# A minibinder against arsenate reductase from Mesonia

Target, arsenate reductase from Mesonia (possibly a single domain of it): MALLARDDRQMVLLYHPDIELGKQCFATAQAAEIKVLSINLEKNNISDTEWVEVSKLLNKSLPEMINQQHPVFKEIYGDSQPKLDQHDAIKILNKHPETLVYPIAIRGNQALQATKTADITKLFSSDSKGFDKKAIKSNENR

Starting minibinder: SEIRELFEEIERIARENPGNENIQLRYWFFYRRIERLIEEGASDEEILAVFREQLQRMIDTLEAQ

This is the structural model for those sequences.
Amino acid sequence: MALLARDDRQMVLLYHPDIELGKQCFATAQAAEIKVLSINLEKNNISDTEWVEVSKLLNKSLPEMINQQHPVFKEIYGDSQPKLDQHDAIKILNKHPETLVYPIAIRGNQALQATKTADITKLFSSDSKGFDKKAIKSNENR
Amino acid sequence: SEIRELFEEIERIARENPGNENIQLRYWFFYRRIERLIEEGASDEEILAVFREQLQRMIDTLEAQ
């Protein structure tokens, strides 16, 4: 059976619209020559398995993606400094997406946290469909 | 076949809800998961389980709206 033609390697952008960097990344994604599925985290939830996949692609734990200095932590935990597990982190990210420390861009098997707007353009390369070329470059990276 | 029927229903939900970001995201991750399973030579049973799970996930996403 032929699966649905995903006619390209569409990029996903996870962002919060009330965070300035998030707004800037969204605007950059809207101007991109590639298709971008921009996900407004204020209005949308990411499933548990999807957050786990994001964590794997970034090679980061989910608690590392949370601004744990955000005031909401005092509302939840008072003066405690709990160790967040993966389940806790997913609940926090979905209920308080403004705690996501950086926007996240994903394309194919590549993912990054954007610490600046220009970072998401690193995934705009035409080689995202040319897996053989990328494999050659990656092997050279040691 | 059951896989074909499940796929058609999953695709229909995605096609009929093009402005629903959650549905589009669920479908985007499903598609990449299936591509990976096929490339890895996953069994028909493993693939079927993923299709069943995905249909329920699509339904749950719509109901949460």

Every structure and outcome described here is a computational prediction, and none comes from a laboratory measurement.

## Contacts with the target's N-terminus and loops

Step 1 applies I38V/R57K to the starting design, which serves as the parent until a variant improves on it. The binder's I38, in helix 2, only grazes the target's L3, while R57, in helix 3, hydrogen-bonds to the target's T49. Under I38V/R57K, predicted affinity holds roughly steady, and the parent is kept. V38 has no lasting contact and K57 still bonds to T49, so the conservative pair seems to preserve what matters. Elsewhere, the binder's E21 stops packing against the target's N44, and its R32 loses a hydrogen bond to the target's N109.

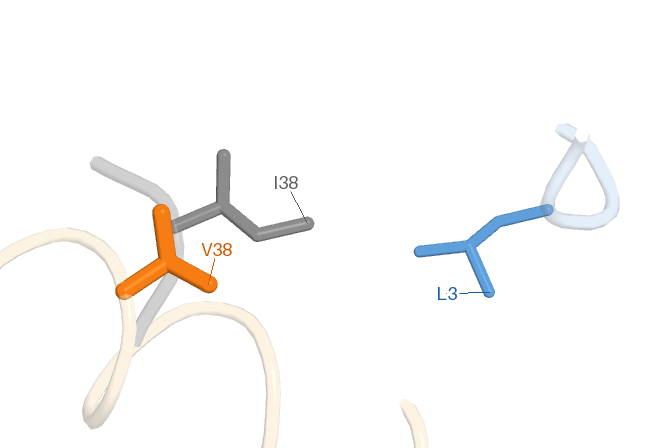
I38V beside the target's L3, with the old side chain in gray, the new one in orange and target residues in blue. These views use one predicted model apiece and draw its polar contacts as dashes; the discussion ignores those that don't recur across predictions.

Step 2 is F7L/N22F. The binder's F7, in helix 1, lies against the target's M1, L3 and L4. N22, in helix 2, touches the target's N44 and hydrogen-bonds to the backbone of N45. Introduced into the binder, F7L/N22F gives a compromised predicted affinity and is dropped. L7 reaches only L3. F22 rests against K43 and N44 but cannot hydrogen-bond, and the binder's neighboring E21 loses much of its hold. The binder's R36 also comes close to the like-charged K56 of the target. Lost polar contacts may explain the decline, though neither replacement is tested alone.

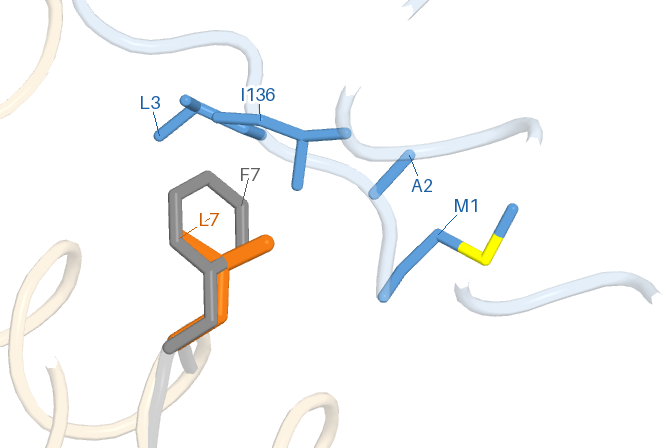
F7L with the target's M1, A2, L3 and I136, the old binder superimposed on the new pose.

Step 3 makes E21S/R32Q in helix 2. The binder's E21 touches the target's I39 and N44 and hydrogen-bonds to N44 and the N40 backbone. R32 forms a salt bridge with the target's E53 and hydrogen-bonds to N109 and the G108 backbone. E21S/R32Q is predicted to be about neutral for binding, so the parent stays. S21 hardly reaches the target, whereas Q32 lies against E53 and keeps the bonds to G108 and N109. Position 32 may therefore need a long hydrogen-bond donor more than it needs a charge.

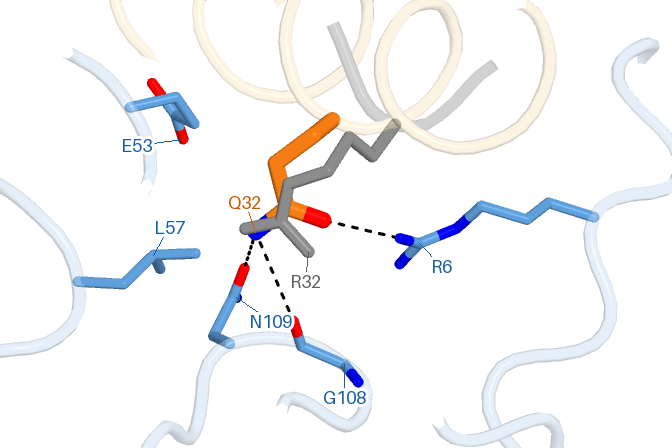
R32Q among the target's R6, E53, L57, G108 and N109.

## Nonpolar contacts and the surface around the target's E50

Step 4 is L25F/R26N, also in helix 2. The binder's L25 nestles against the target's V12, I39 and E50. R26 lies along E50, forms a salt bridge with it and hydrogen-bonds to the target's N45 backbone. Swap in L25F/R26N and the design is expected to be a weaker binder, so it is set aside. The variant cannot be placed reliably on the target, leaving its contacts unknown. A ring may crowd the leucine's site, and asparagine lacks arginine's reach and charge, so either could be responsible.

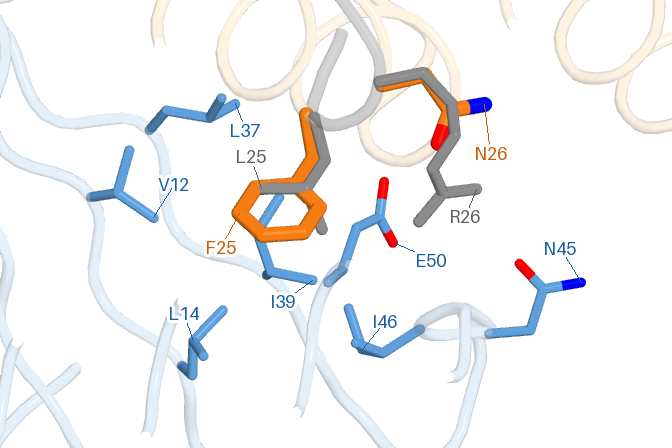
L25F/R26N with target residues including V12, I39, N45 and E50.

Step 5 is F7M/I34V. The binder's F7 contacts the target's M1, L3 and L4, while I34, in helix 2, has no consistent partner on the target. Computed affinity following F7M/I34V turns out essentially unchanged, and the parent remains. Neither M7 nor V34 holds a contact. This suggests that the ring's packing against the target's N-terminus contributes little, and makes N22F the likelier cause of the loss in step 2.

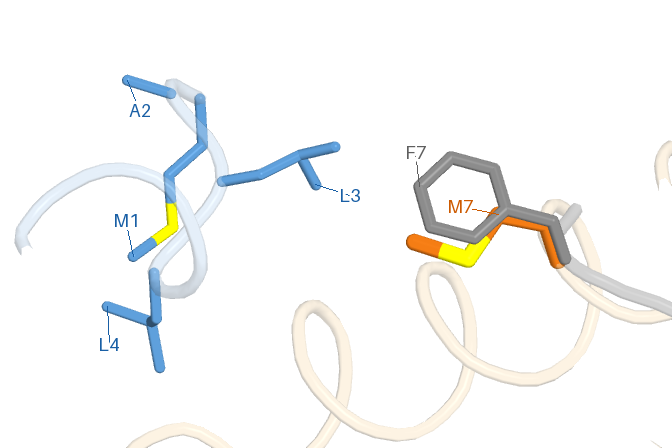
F7M next to the target's M1, A2, L3 and L4.

Step 6 makes the single replacement F29L in helix 2. The binder's F29 lies across E50, E53 and V54 on a target helix. Under F29L, predicted affinity goes down sharply, and the variant is discarded. No dependable binding geometry emerges. Since leucine is also hydrophobic, the site probably requires the size and flat face of the ring, which can cover the valine and the nonpolar stems of the glutamates.

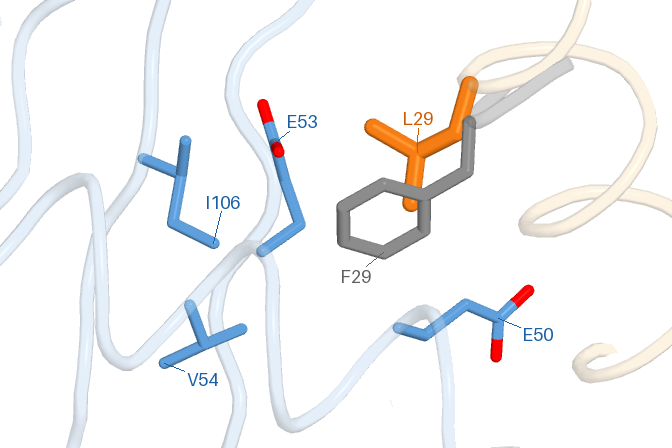
F29L laid onto the parent's pose, with the target's E50, E53, V54 and I106.

Step 7 combines R26Y/F29N. The binder's R26 engages the target's E50 and N45 backbone, and F29 covers E50, E53 and V54. Introduced together, these replacements leave predicted affinity severely compromised, and neither is retained. The model again gives no trustworthy complex. Tyrosine cannot form the salt bridge and asparagine offers little nonpolar surface. Given step 6, losing the ring at position 29 might suffice to explain the result.

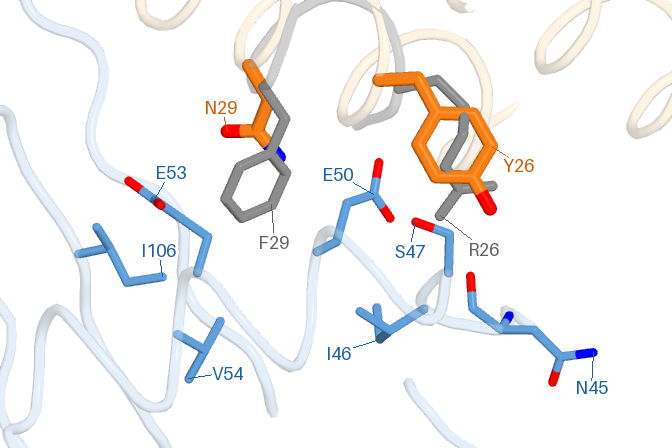
R26Y/F29N laid onto the parent's pose, with target residues including N45, E50, E53 and V54.

## Polar and aromatic side chains along helix 2

Step 8 is R36N. The binder's R36 forms a salt bridge with the target's E53, a partner it shares with R32. R36N is predicted to be favorable for binding, and the variant becomes the parent. N36 only brushes the target's N109, and the salt bridge from the binder's E35 to the target's R6 disappears as well. These contacts do not explain the gain. One possibility is that another arginine beside E53 is redundant and adds positive charge near basic target residues.

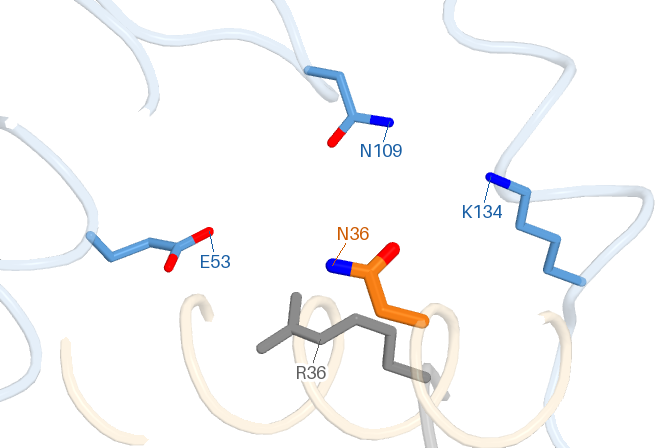
R36N with the target's E53, N109 and K134.

Step 9 adds N22R/Y31K. In the current parent, the binder's N22 simply rests against the target's N44, while Y31 touches the target's L4 and hydrogen-bonds to its backbone. Swap in N22R/Y31K and the design ends up a much stronger binder in the prediction, so both replacements are carried forward. R22 keeps the N44 contact and gains a hydrogen bond to the target's K43 backbone. K31 has no persistent contact, and the binder's F7 lets go of L4. Arginine's long reach to the loop is a plausible benefit, but releasing the target's N-terminus could also help, and the credit cannot be divided.

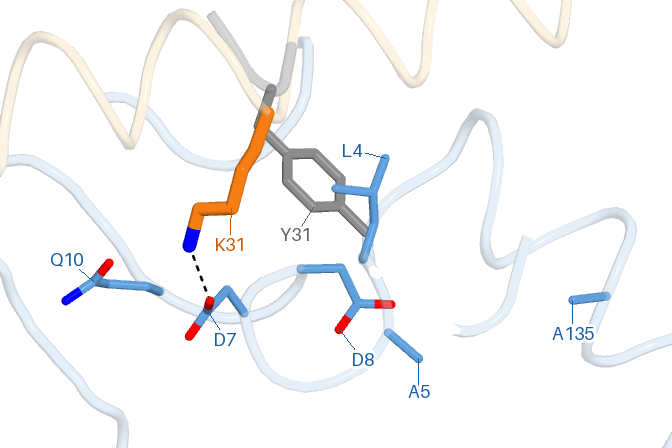
Y31K with target residues including L4, A5, D7, D8 and Q10.

Step 10 is W28F. The binder's W28 sits against the target's Q10, V12 and I106 and hydrogen-bonds to the Q10 backbone. Predicted affinity following W28F turns out lower, and tryptophan is kept. F28 still meets V12 and I106 but loses Q10 altogether. The likely reason is that phenylalanine has neither the breadth of the indole nor its NH donor.

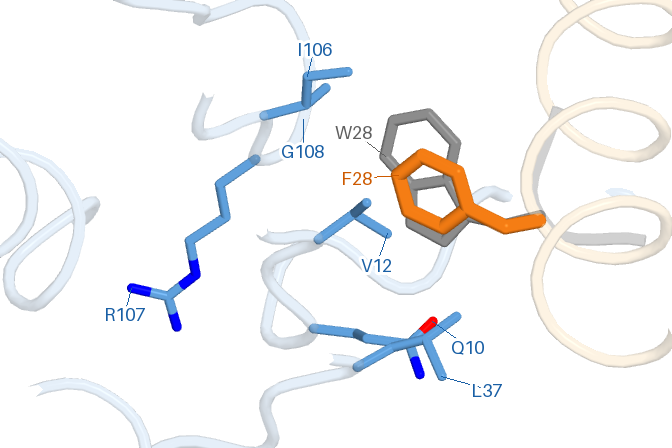
W28F among target residues including Q10, V12, L37 and I106.

Step 11 is E21Q. The binder's E21 touches the target's I39 and hydrogen-bonds to N44 and the N40 backbone. Under E21Q, modelled affinity goes up, making this variant the parent. Q21 retains those contacts and adds a hydrogen bond to the target's S38 backbone. An amide can donate as well as accept, so it probably complements the backbone of this strand better than a carboxylate of similar shape.

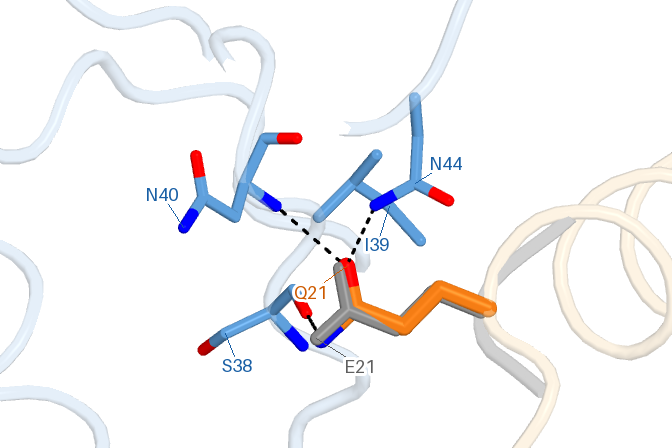
E21Q beside the target's S38, I39, N40 and N44.

## The middle and far end of helix 2

Step 12 is L25N. The binder's L25 contacts the target's V12, I39 and E50. Introduced into the binder, L25N gives a predicted affinity that is badly compromised, and it is rejected. The variant's position on the target becomes uncertain. Asparagine is not far from leucine in size, so the probable cost is placing a polar amide against valine and isoleucine side chains, which offer it no hydrogen bonds.

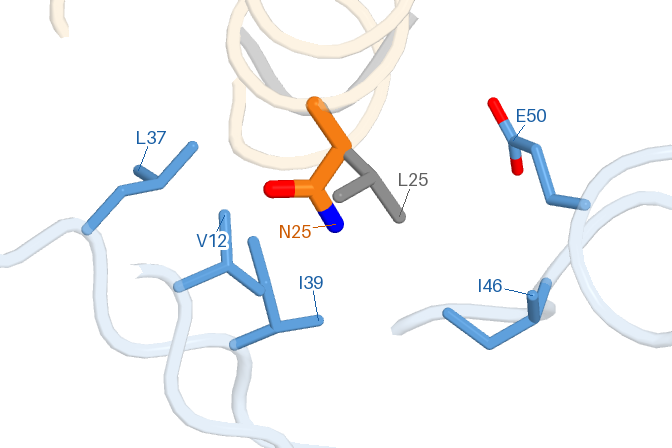
L25N laid onto the parent's pose, with the target's V12, L37, I39, I46 and E50.

Step 13 is E39Q. The binder's E39, at the end of helix 2, makes no regular contact with the target. E39Q is computed to be roughly neutral for binding, and the parent is unchanged. Q39 likewise stays free, although the binder's I34 now touches the target's L4. The same chemical change that helps at position 21 seems to do little where the amide has no partner.

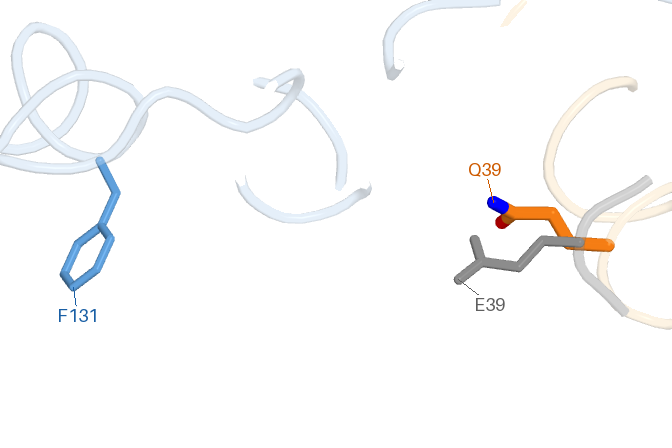
E39Q shown with the target's F131.

Step 14 is L25R/R26Y. The binder's L25 lies against the target's V12, I39 and E50, and R26 bonds to E50 and the N45 backbone. Swap in L25R/R26Y and the design is predicted to be a far weaker binder, so the parent stands. No convincing bound arrangement is found. Moving the arginine one position probably puts charge on a nonpolar patch while breaking the original salt bridge, though these effects cannot be separated.

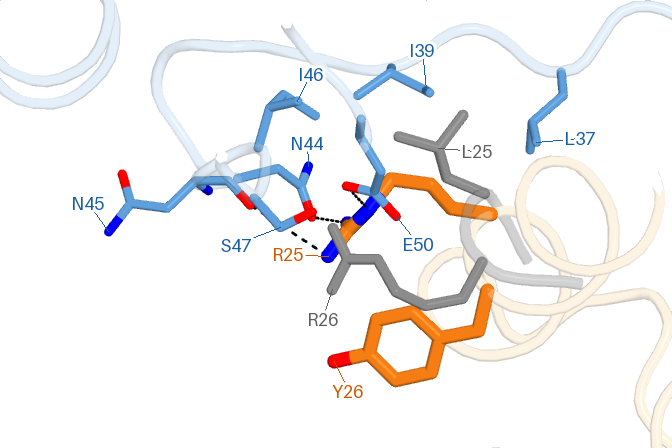
L25R/R26Y with target residues including L37, I39, N45 and E50.

Step 15 is W28L. The binder's W28 spans the target's Q10, V12 and I106 and bonds to the Q10 backbone. Computed affinity following W28L turns out much lower, and the replacement is not kept. L28 touches Q10 and L37 but loses V12, I106 and the hydrogen bond. New contacts elsewhere, from the binder's F29 to the target's V54 and the binder's E39 to the target's R6, do not compensate. Read with step 10, this suggests that an aromatic ring preserves part of the fit and the full indole fits best.

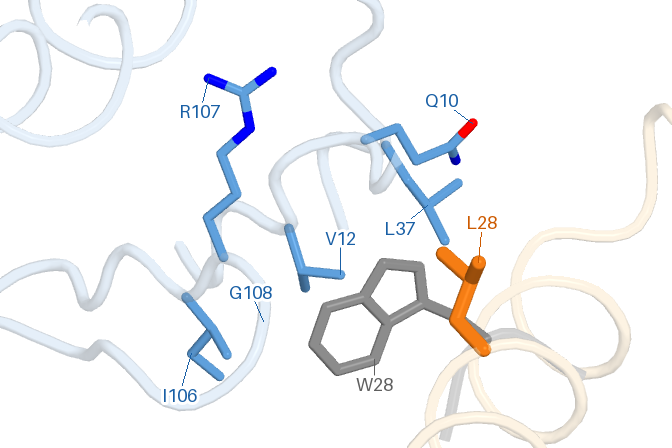
W28L among target residues including Q10, V12, L37 and I106.

Step 16 is R26W. The binder's R26 forms a salt bridge with the target's E50, lies along it and hydrogen-bonds to the N45 backbone. Under R26W, predicted affinity goes down steeply, and arginine stays. W26 leans on the target's S47 and E50 with neither polar interaction. The binder settles differently, its R32 no longer packing against the target's E53 and its N36 losing a hydrogen bond to the target's N109. Bulk apparently cannot substitute for arginine's charge and hydrogen bonding, which fits the losses in every variant that replaces it.

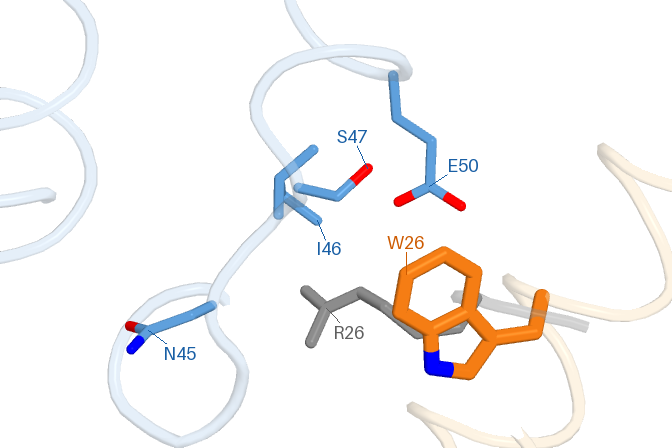
R26W beside the target's N45, I46, S47 and E50.

## The resulting interface

The best design is the parent produced in step 11, carrying E21Q/N22R/Y31K/R36N. It is predicted to bind far better than the starting design, and its interface is modelled with confidence.

Final minibinder: SEIRELFEEIERIARENPGNQRIQLRYWFFKRRIENLIEEGASDEEILAVFREQLQRMIDTLEAQ

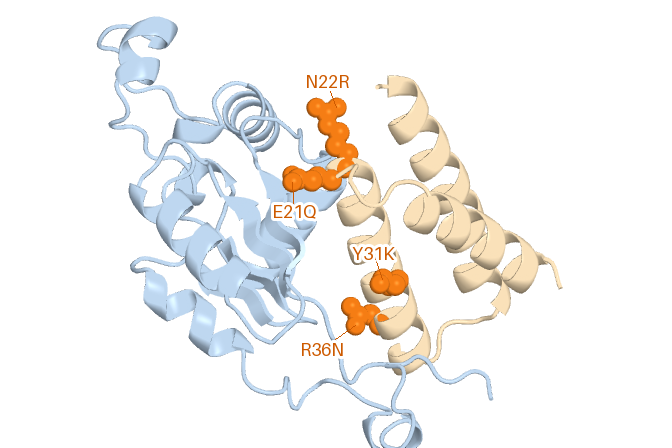
The whole final complex, with the target in pale blue, the binder in pale orange and the side chains that differ from the start as orange spheres.

## What this target asks of a binder

The predictions favor an interface carried by helix 2, centered on binder positions 25, 26, 28 and 29. They call for leucine at 25 against the target's V12 and I39, and arginine at 26 to pair with the target's E50 and reach its N45 backbone. Tryptophan at 28 covers the target's V12 and I106 while bonding to its Q10 backbone, and phenylalanine at 29 lies across its E50 and E53.

Around this center, the predictions favor polar side chains that reach the target's backbone. Glutamine at binder position 21 serves the target's S38 and N40, and arginine at 22 serves its K43, although that arginine is tested only alongside K31. Arginine or glutamine at 32 bonds to the target's G108 and N109, and asparagine is preferred to arginine at 36. Contacts with the target's extreme N-terminus appear dispensable, and binder positions 34, 38, 39 and 57 tolerate the conservative replacements tried.

The changes to avoid, according to these predictions, are polar residues at 25, loss of the arginine at 26, and smaller side chains at 28 or 29, even hydrophobic ones.